# Minibinder Mutations Against a Polymerase Beta Nucleotidyltransferase Domain

The target is a polymerase beta nucleotidyltransferase domain-containing protein from Alphaproteobacteria.

Target sequence: MAVTRSVAVYGFGSAFAKIGTPKIVANDVDLLILHQGVNLDSCRFAIACKRYLQDSVTYAHITMLSNTEEKHCQFIKTAQAVRLGTIHEACIGGDLKLLQRALRLLASPCKSHD

Starting binder: MSLYKEGLKEIEKLEKELGPEEKLEGYRILRKEFKKIDPSDEKKLEEMFDDVVEMGNAVLEIYKKYLN

Structure prediction before any mutation:
Amino acid sequence: MAVTRSVAVYGFGSAFAKIGTPKIVANDVDLLILHQGVNLDSCRFAIACKRYLQDSVTYAHITMLSNTEEKHCQFIKTAQAVRLGTIHEACIGGDLKLLQRALRLLASPCKSHD
Amino acid sequence: MSLYKEGLKEIEKLEKELGPEEKLEGYRILRKEFKKIDPSDEKKLEEMFDDVVEMGNAVLEIYKKYLN
Repeated sequence: MAVTRSVAVYGFGSAFAKIGTPKIVANDVDLLILHQGVNLDSCRFAIACKRYLQDSVTYAHITMLSNTEEKHCQFIKTAQAVRLGTIHEACIGGDLKLLQRALRLLASPCKSHD
Repeated sequence: MSLYKEGLKEIEKLEKELGPEEKLEGYRILRKEFKKIDPSDEKKLEEMFDDVVEMGNAVLEIYKKYLN
């Protein structure tokens, strides 16, 4: 019986810049899908998630790494990528809405709170 | 030339750009599955080929654009 598949989603680049890099207003959003990459099903799920996420966030530039590939290149650490959330196979639509909300908050100009 | 043979040729081109690194596990999983597909099953071949290329290009992009 298959275990529920999921992928982690990270943001990187200027839209998610932290210390030492002024964030004005990002024109582009760079996203990373981090997937298990252990078998055919996990790889295909990652590709499907990329398509779902691209359809939901048309202005995003989306790429992928497996856990093993990330371990070798340490991209998340090097790029100071920020974890945005997860897409679960059992809850794709809801997870995409949560990710869109997170992106709207990050892509907004620096505004007051209240 | 058949879709299977054309697919193998394009995969070889991509593999040259990616190099022989074992750290390309996702790409290699999909490539292995492509090679198992019945050459006459053109729909399955086309779908798997697209997946192989998408996975390989994603990793290539990270190395070329972000990690040098």

Every structure and every change in binding described here is computed by a model, not measured in an experiment.

## The arginine patch and the first helix

The starting design is the first current lead. On its helix 3, Asp51 forms salt bridges with the target's Arg44 and Arg51 and packs against the target's Ile47. What happens with the mutation Asp51 to Leu?

Prediction: a plain loss, so the current lead stays. Leu51 still packs on Ile47, but both salt bridges are gone, and the binder's Met48 no longer packs on Arg44. The likely reason is charge: leucine has nothing to offer two arginines.

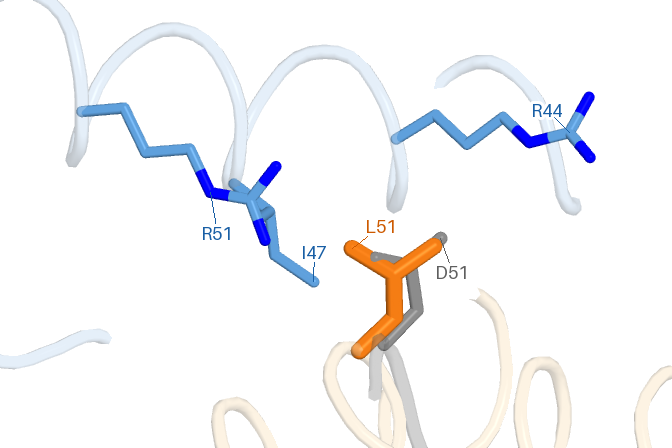
Asp51 to Leu, with the old side chain in gray, the new one in orange, and the target's Arg44, Ile47 and Arg51 in blue. Each close-up shows one of several predicted models, with close polar atoms joined by dashes; the text goes by what most predictions agree on, which may be fewer bonds.

Lys5 sits on the binder's helix 1 and has no steady contact with the target. Does reversing its charge, Lys5 to Glu, matter?

Prediction: no clear change, and the current lead is kept. Glu5 touches nothing on the target either. Elsewhere, Asp51 and Glu54 lose their salt bridges with the target's Arg51, yet the ranking hardly moves. A side chain this far from the target probably has little direct say in binding.

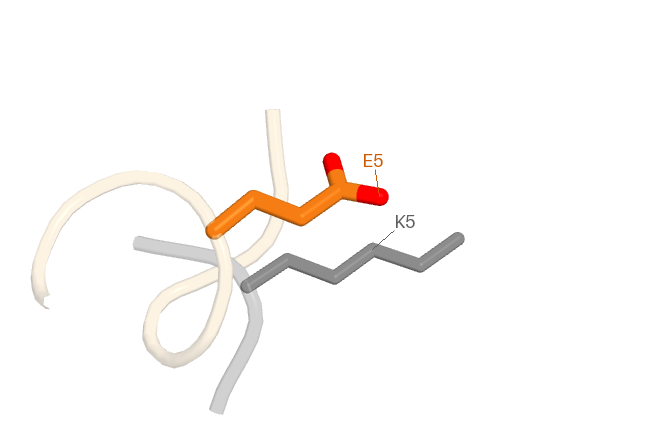
Lys5 to Glu on helix 1, where no target residue is close enough to be drawn.

## The start of helix 2

Lys23, near the start of helix 2, packs on the target's His72. Would a greasy side chain do better here, as in Lys23 to Ile?

Prediction: about even, so the mutation is not carried forward. Ile23 packs on the target's Glu69 and Cys73 instead. The binder's Glu22 takes up the packing on His72, while Glu25 moves close to Glu69, an unfavorable pairing of like charges. Asp51 also loses its bridge to Arg51. The new greasy contact may simply be offset by these costs.

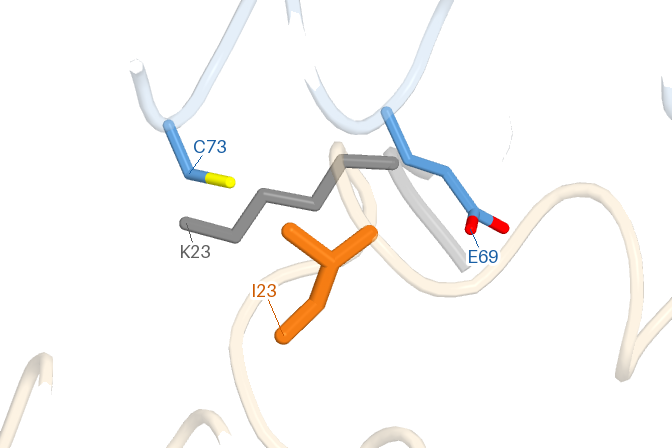
Lys23 to Ile, with the old binder laid onto the new pose and the target's Glu69 and Cys73 shown.

## The greasy end of helix 3

Further along helix 3, Ile62 packs on the target's Thr63, Leu65 and Phe75. Can a small polar residue work here, as in Ile62 to Ser?

Prediction: a plain loss; the current lead stands. Ser62 gains a hydrogen bond to Thr63 and still touches all three residues, and the binder's Tyr66 picks up Ala79. But Lys23 loses His72, and Glu61 loses both its hydrogen bond to the target's His61 and its packing there. Serine's small, polar side chain probably gives up greasy contact that one hydrogen bond does not repay.

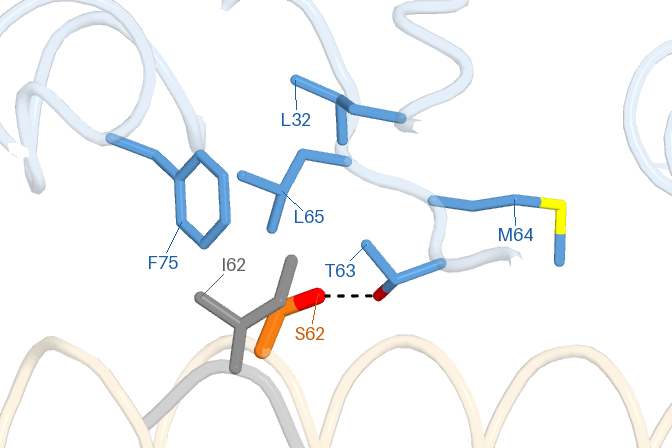
Ile62 to Ser, with the target's Leu32, Thr63, Met64, Leu65 and Phe75.

Next door, Tyr63 makes only slight contact with the target's Cys73. Does it matter if the aromatic ring goes, as in Tyr63 to Val?

Prediction: a large loss, and the mutant is dropped. The model cannot settle on a reliable placement for this mutant, so its contacts cannot be read. The slight touch on Cys73 does not explain so big a drop. Valine is much smaller and lacks the ring, and that missing bulk may matter in ways the contacts don't show.

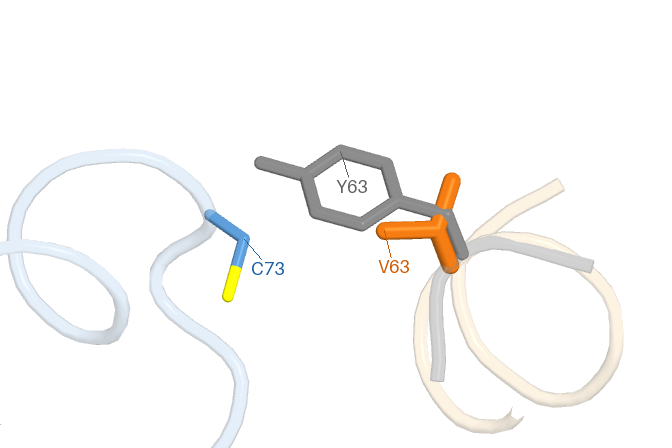
Tyr63 to Val, with the target's Cys73.

Back at Ile62, with the same three packing partners as before, what if the replacement is smaller but still greasy: Ile62 to Val?

Prediction: essentially level with the current lead, which remains in place. Val62 keeps the packing on Thr63, Leu65 and Phe75. Tyr66 gains a hydrogen bond to the target's Asp30 and Glu25 now packs on Glu69, while Lys23 loses His72. Valine is nonpolar like isoleucine, which probably explains why it is tolerated where serine is not.

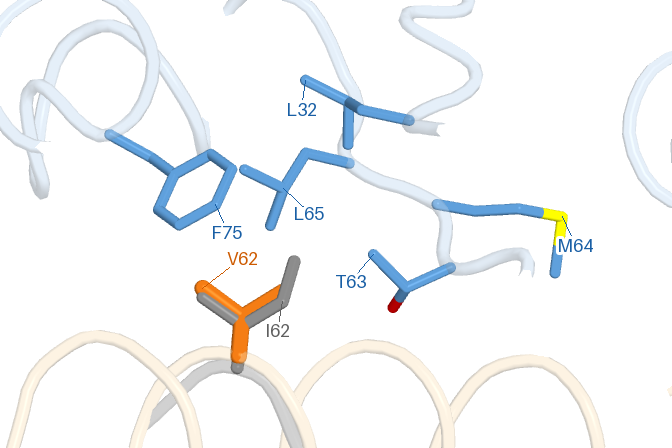
Ile62 to Val, with the target's Leu32, Thr63, Met64, Leu65 and Phe75.

## Where helices 2 and 3 face the target's strands

The next mutant carries two mutations: Gly7 to Arg on helix 1, where glycine has no steady target contact, and Ala58 to Ser on helix 3. Ala58 packs on the target's Met64, and its backbone hydrogen-bonds to Thr63. How does the pair fare?

Prediction: a plain gain, making this mutant the current lead, with both Arg7 and Ser58 carried forward. Arg7 still touches nothing on the target. Ser58 keeps the backbone hydrogen bond and the Met64 contact, and adds packing on Thr63. Serine is small enough to fit where alanine did, but the two mutations were never separated, so neither can claim the gain.

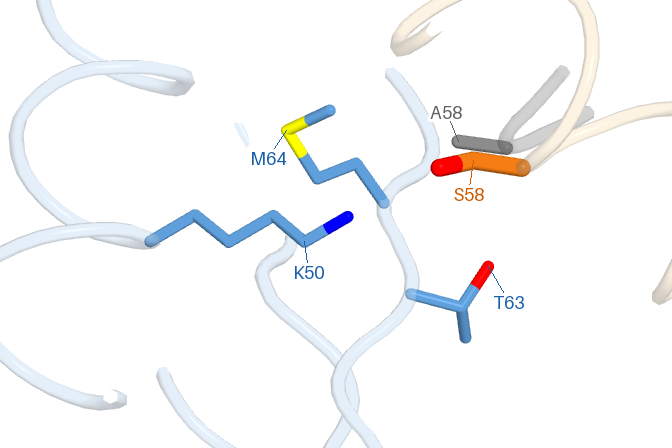
Ala58 to Ser, with the target's Lys50, Thr63 and Met64.

Another pair follows: Leu30 to Trp on helix 2, where leucine packs on the target's Cys43, and Ile62 to Thr on helix 3, in the greasy spot by Thr63, Leu65 and Phe75. Does a large ring plus a more polar neighbor help?

Prediction: a large loss, leaving the current lead unchanged. Trp30 reaches more of the target, packing on Leu40, Cys43 and Arg44, and Thr62 hydrogen-bonds to Thr63 while keeping Leu65 and Phe75. However, Glu25 and Gly26 lose their backbone hydrogen bonds to Glu69, and Ile29 loses Cys43. Tryptophan's size may push helix 2 out of place, but the pair cannot be untangled.

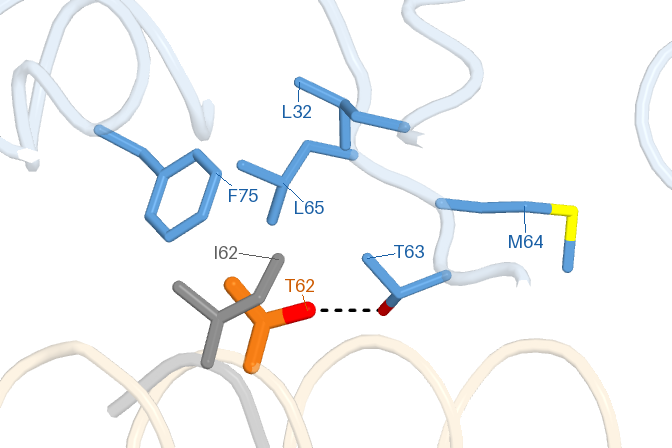
Ile62 to Thr, with the target's Leu32, Thr63, Met64, Leu65 and Phe75.

Val59 on helix 3 only brushes the target's Met64, Leu65 and Glu69. Is there room to fill with Val59 to Ile?

Prediction: no real difference, so valine stays. Ile59 packs more firmly on Leu65 and Glu69. One extra carbon is a small change, and the added contact does not appear to count for much.

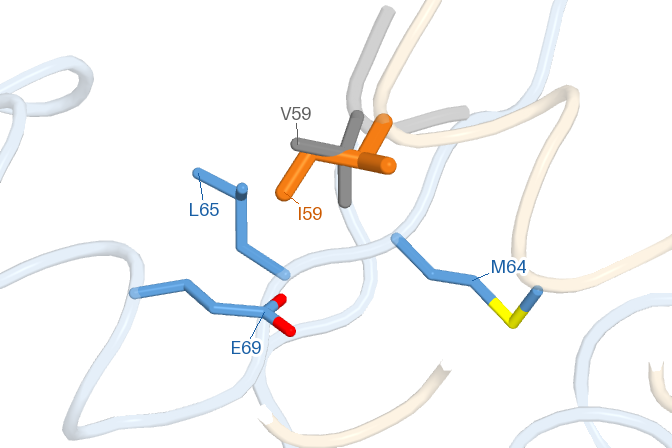
Val59 to Ile, with the target's Met64, Leu65 and Glu69.

## The lysine and leucine contacts

In the current lead, Glu54 on helix 3 packs on the target's Lys50 and forms a salt bridge with it. Does the length of the acid matter, as in Glu54 to Asp?

Prediction: roughly equal, and the mutation is not adopted. Asp54 keeps both the packing and the salt bridge. The negative charge is probably what counts here, and aspartate retains it.

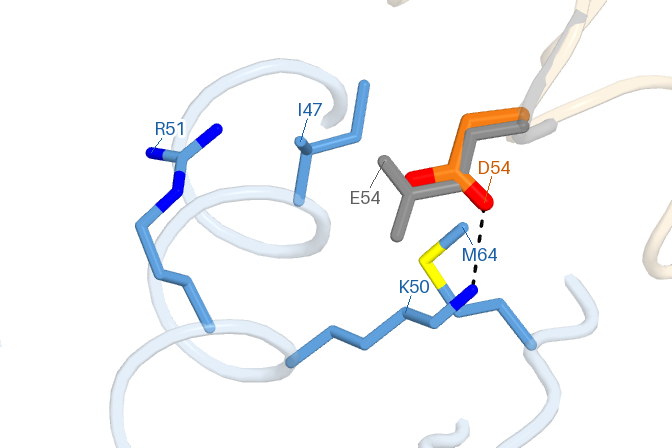
Glu54 to Asp, with the target's Ile47, Lys50, Arg51 and Met64.

On helix 2, Glu33 packs on the target's Leu40. Is its charge needed, or will Glu33 to Asn serve?

Prediction: hardly any shift, so glutamate remains. Asn33 packs on Leu40 just as before. Since leucine is uncharged, the lost negative charge probably has no close partner to miss it.

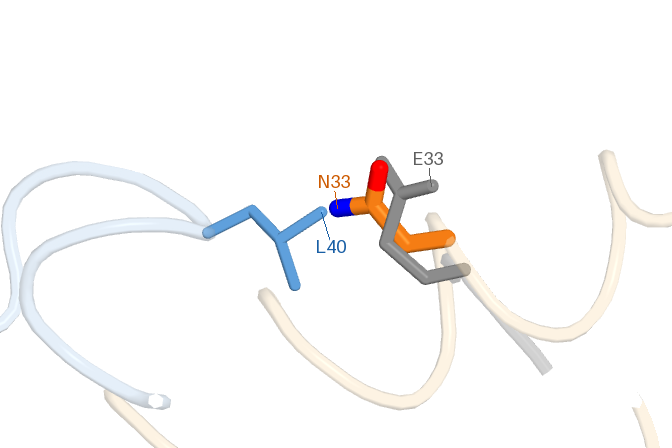
Glu33 to Asn, with the target's Leu40.

## The tail after helix 3

Leu67, in the loop at the binder's end, packs on the target's Cys73, Phe75 and Thr78. What does Leu67 to Ser do?

Prediction: a plain loss, and the current lead holds. Ser67 has no steady contact with the target at all. Serine is small and polar, so it is likely a poor substitute for leucine beside Phe75.

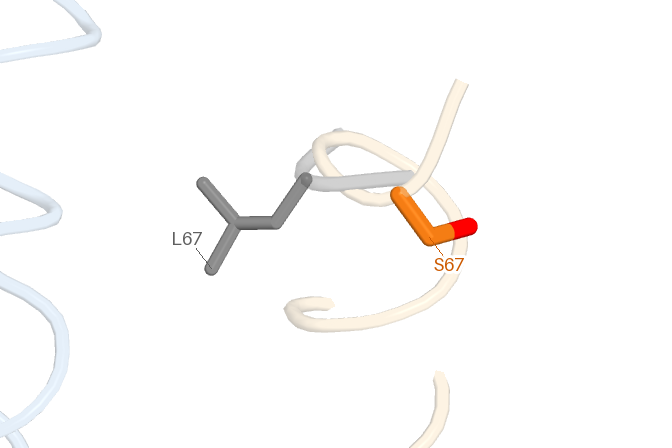
Leu67 to Ser, with the old binder laid onto the new pose and no target residue close enough to be drawn.

## The middle of helix 2

Leu30 packs on the target's Cys43. Is any greasy residue of the same size good enough, as in Leu30 to Ile?

Prediction: a plain loss; leucine stays. Ile30 still packs on Cys43, so the contacts don't explain the drop. The two side chains differ only in shape, which may be what this spot is sensitive to.

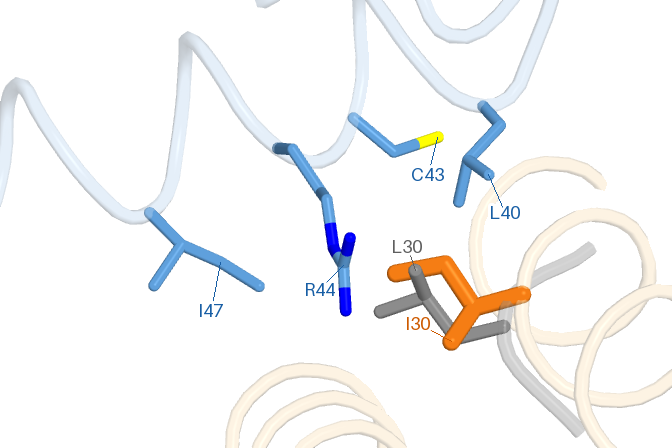
Leu30 to Ile, with the target's Leu40, Cys43, Arg44 and Ile47.

Leu24 makes only faint contact with the target's Glu69. What if it becomes charged, as in Leu24 to Lys?

Prediction: a plain gain, and Lys24 joins the current lead. The contact with Glu69 remains just as faint, so the contacts alone don't account for the improvement. A positive charge near a glutamate is at least favorable, and may contribute.

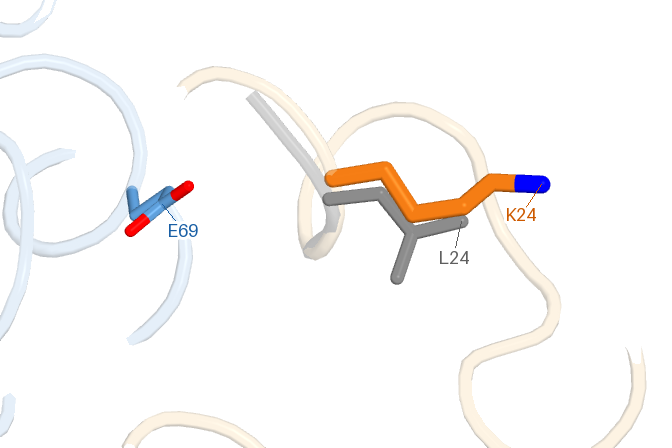
Leu24 to Lys, with the target's Glu69.

## The aromatic near the end of helix 3

Tyr66 packs on the target's Phe12 and Phe75. Does it need its hydroxyl, or is Tyr66 to Phe enough?

Prediction: nearly the same, so tyrosine is kept. Phe66 holds on to Phe75 and gains Thr78 but gives up Phe12, while Leu67 loses Phe75 and Thr78. Both residues are aromatic, which is probably the feature that matters beside Phe75.

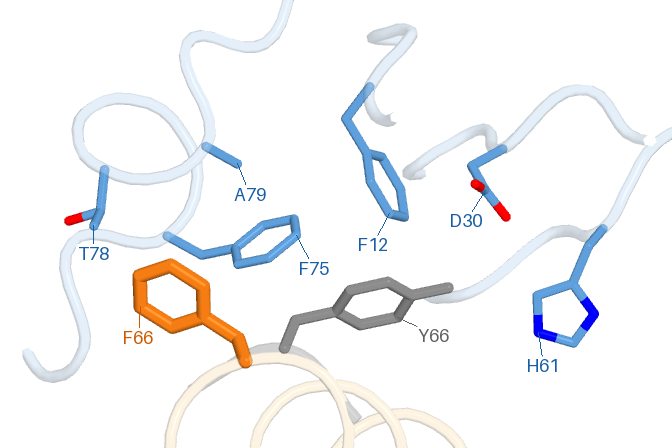
Tyr66 to Phe, with the target's Phe12, Asp30, His61, Phe75, Thr78 and Ala79.

## The histidine corner

Glu22, at the start of helix 2, packs on the target's His72. Could an aromatic ring take its place, as in Glu22 to Tyr?

Prediction: a large loss, and the mutant is set aside. The binder now sits differently on the target, and Tyr22 only grazes Glu69. Swapping a charged side chain for a bulky ring may disfavor the original placement, though the shifted pose makes a residue-by-residue reading unsafe.

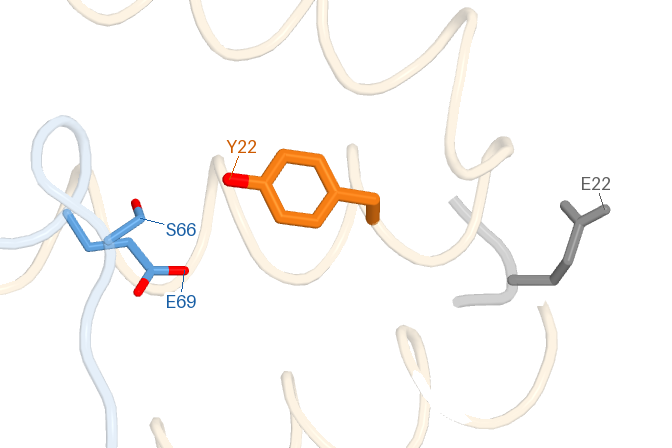
Glu22 to Tyr, with the old binder laid onto the new pose and the target's Ser66 and Glu69 shown.

In the current lead, Lys23 makes only light contact with Glu69. What does reversing its charge do, in Lys23 to Glu?

Prediction: a plain gain, and Glu23 is carried forward. It packs on His72 and hydrogen-bonds to it, while Met48 gains packing on the target's Leu40. Glutamate can pair with a histidine in a way that lysine and isoleucine are less suited to, which may explain the improvement.

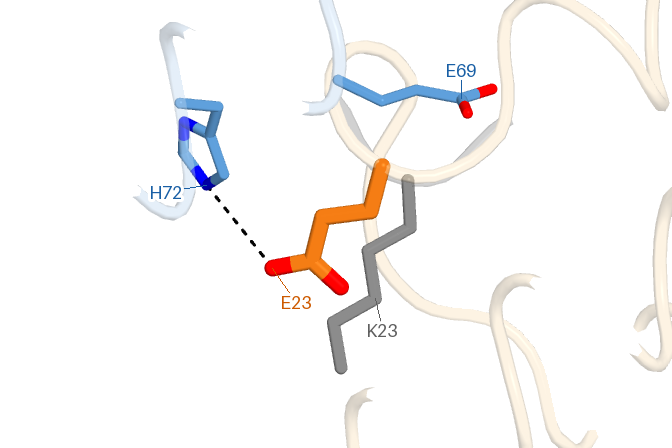
Lys23 to Glu, with the target's Glu69 and His72.

## The finished design

This last mutant is the overall best, with a large predicted gain over the starting design and a confidently modelled interface. It carries four mutations: Gly7 to Arg, Lys23 to Glu, Leu24 to Lys and Ala58 to Ser.

Final binder: MSLYKERLKEIEKLEKELGPEEEKEGYRILRKEFKKIDPSDEKKLEEMFDDVVEMGNSVLEIYKKYLN

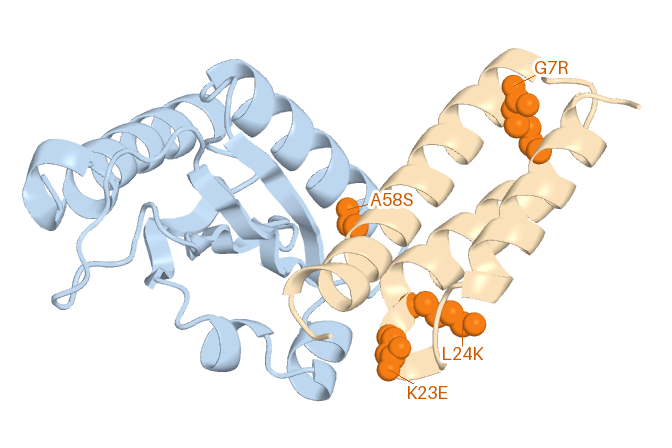
The whole final complex, with the target in pale blue, the binder in pale orange, and the side chains that differ from the start as orange spheres.

## What this target wants from a binder

The predictions favor a helix 3 that is acidic at one end and greasy at the other. Position 51 wants an acid facing the target's Arg44 and Arg51; leucine there costs binding. Position 54 also suits an acid, and either length serves for Lys50.

Toward the other end, position 62 favors a nonpolar side chain, isoleucine or valine, against Leu65 and Phe75. Serine is worse, and threonine was tried only alongside another mutation. Position 66 accepts either tyrosine or phenylalanine, and position 67 favors leucine over serine. Tyr63 is best left alone: valine is heavily penalized, for reasons the contacts don't show.

On helix 2, glutamates at 22 and 23 suit His72, and tyrosine at 22 is to be avoided. Lysine at 24 is favored over leucine, though the cause is unclear. Position 30 prefers leucine to isoleucine; tryptophan appeared only in a losing pair. Serine at 58 looks compatible, but its share of the gain with Arg7 is unknown.

Positions 5, 33 and 59 tolerate the single changes tried. Gly26, Ile29, Met55 and Glu61 also contact the target in the final model, but none was mutated, so keeping them is a cautious choice rather than a tested lesson.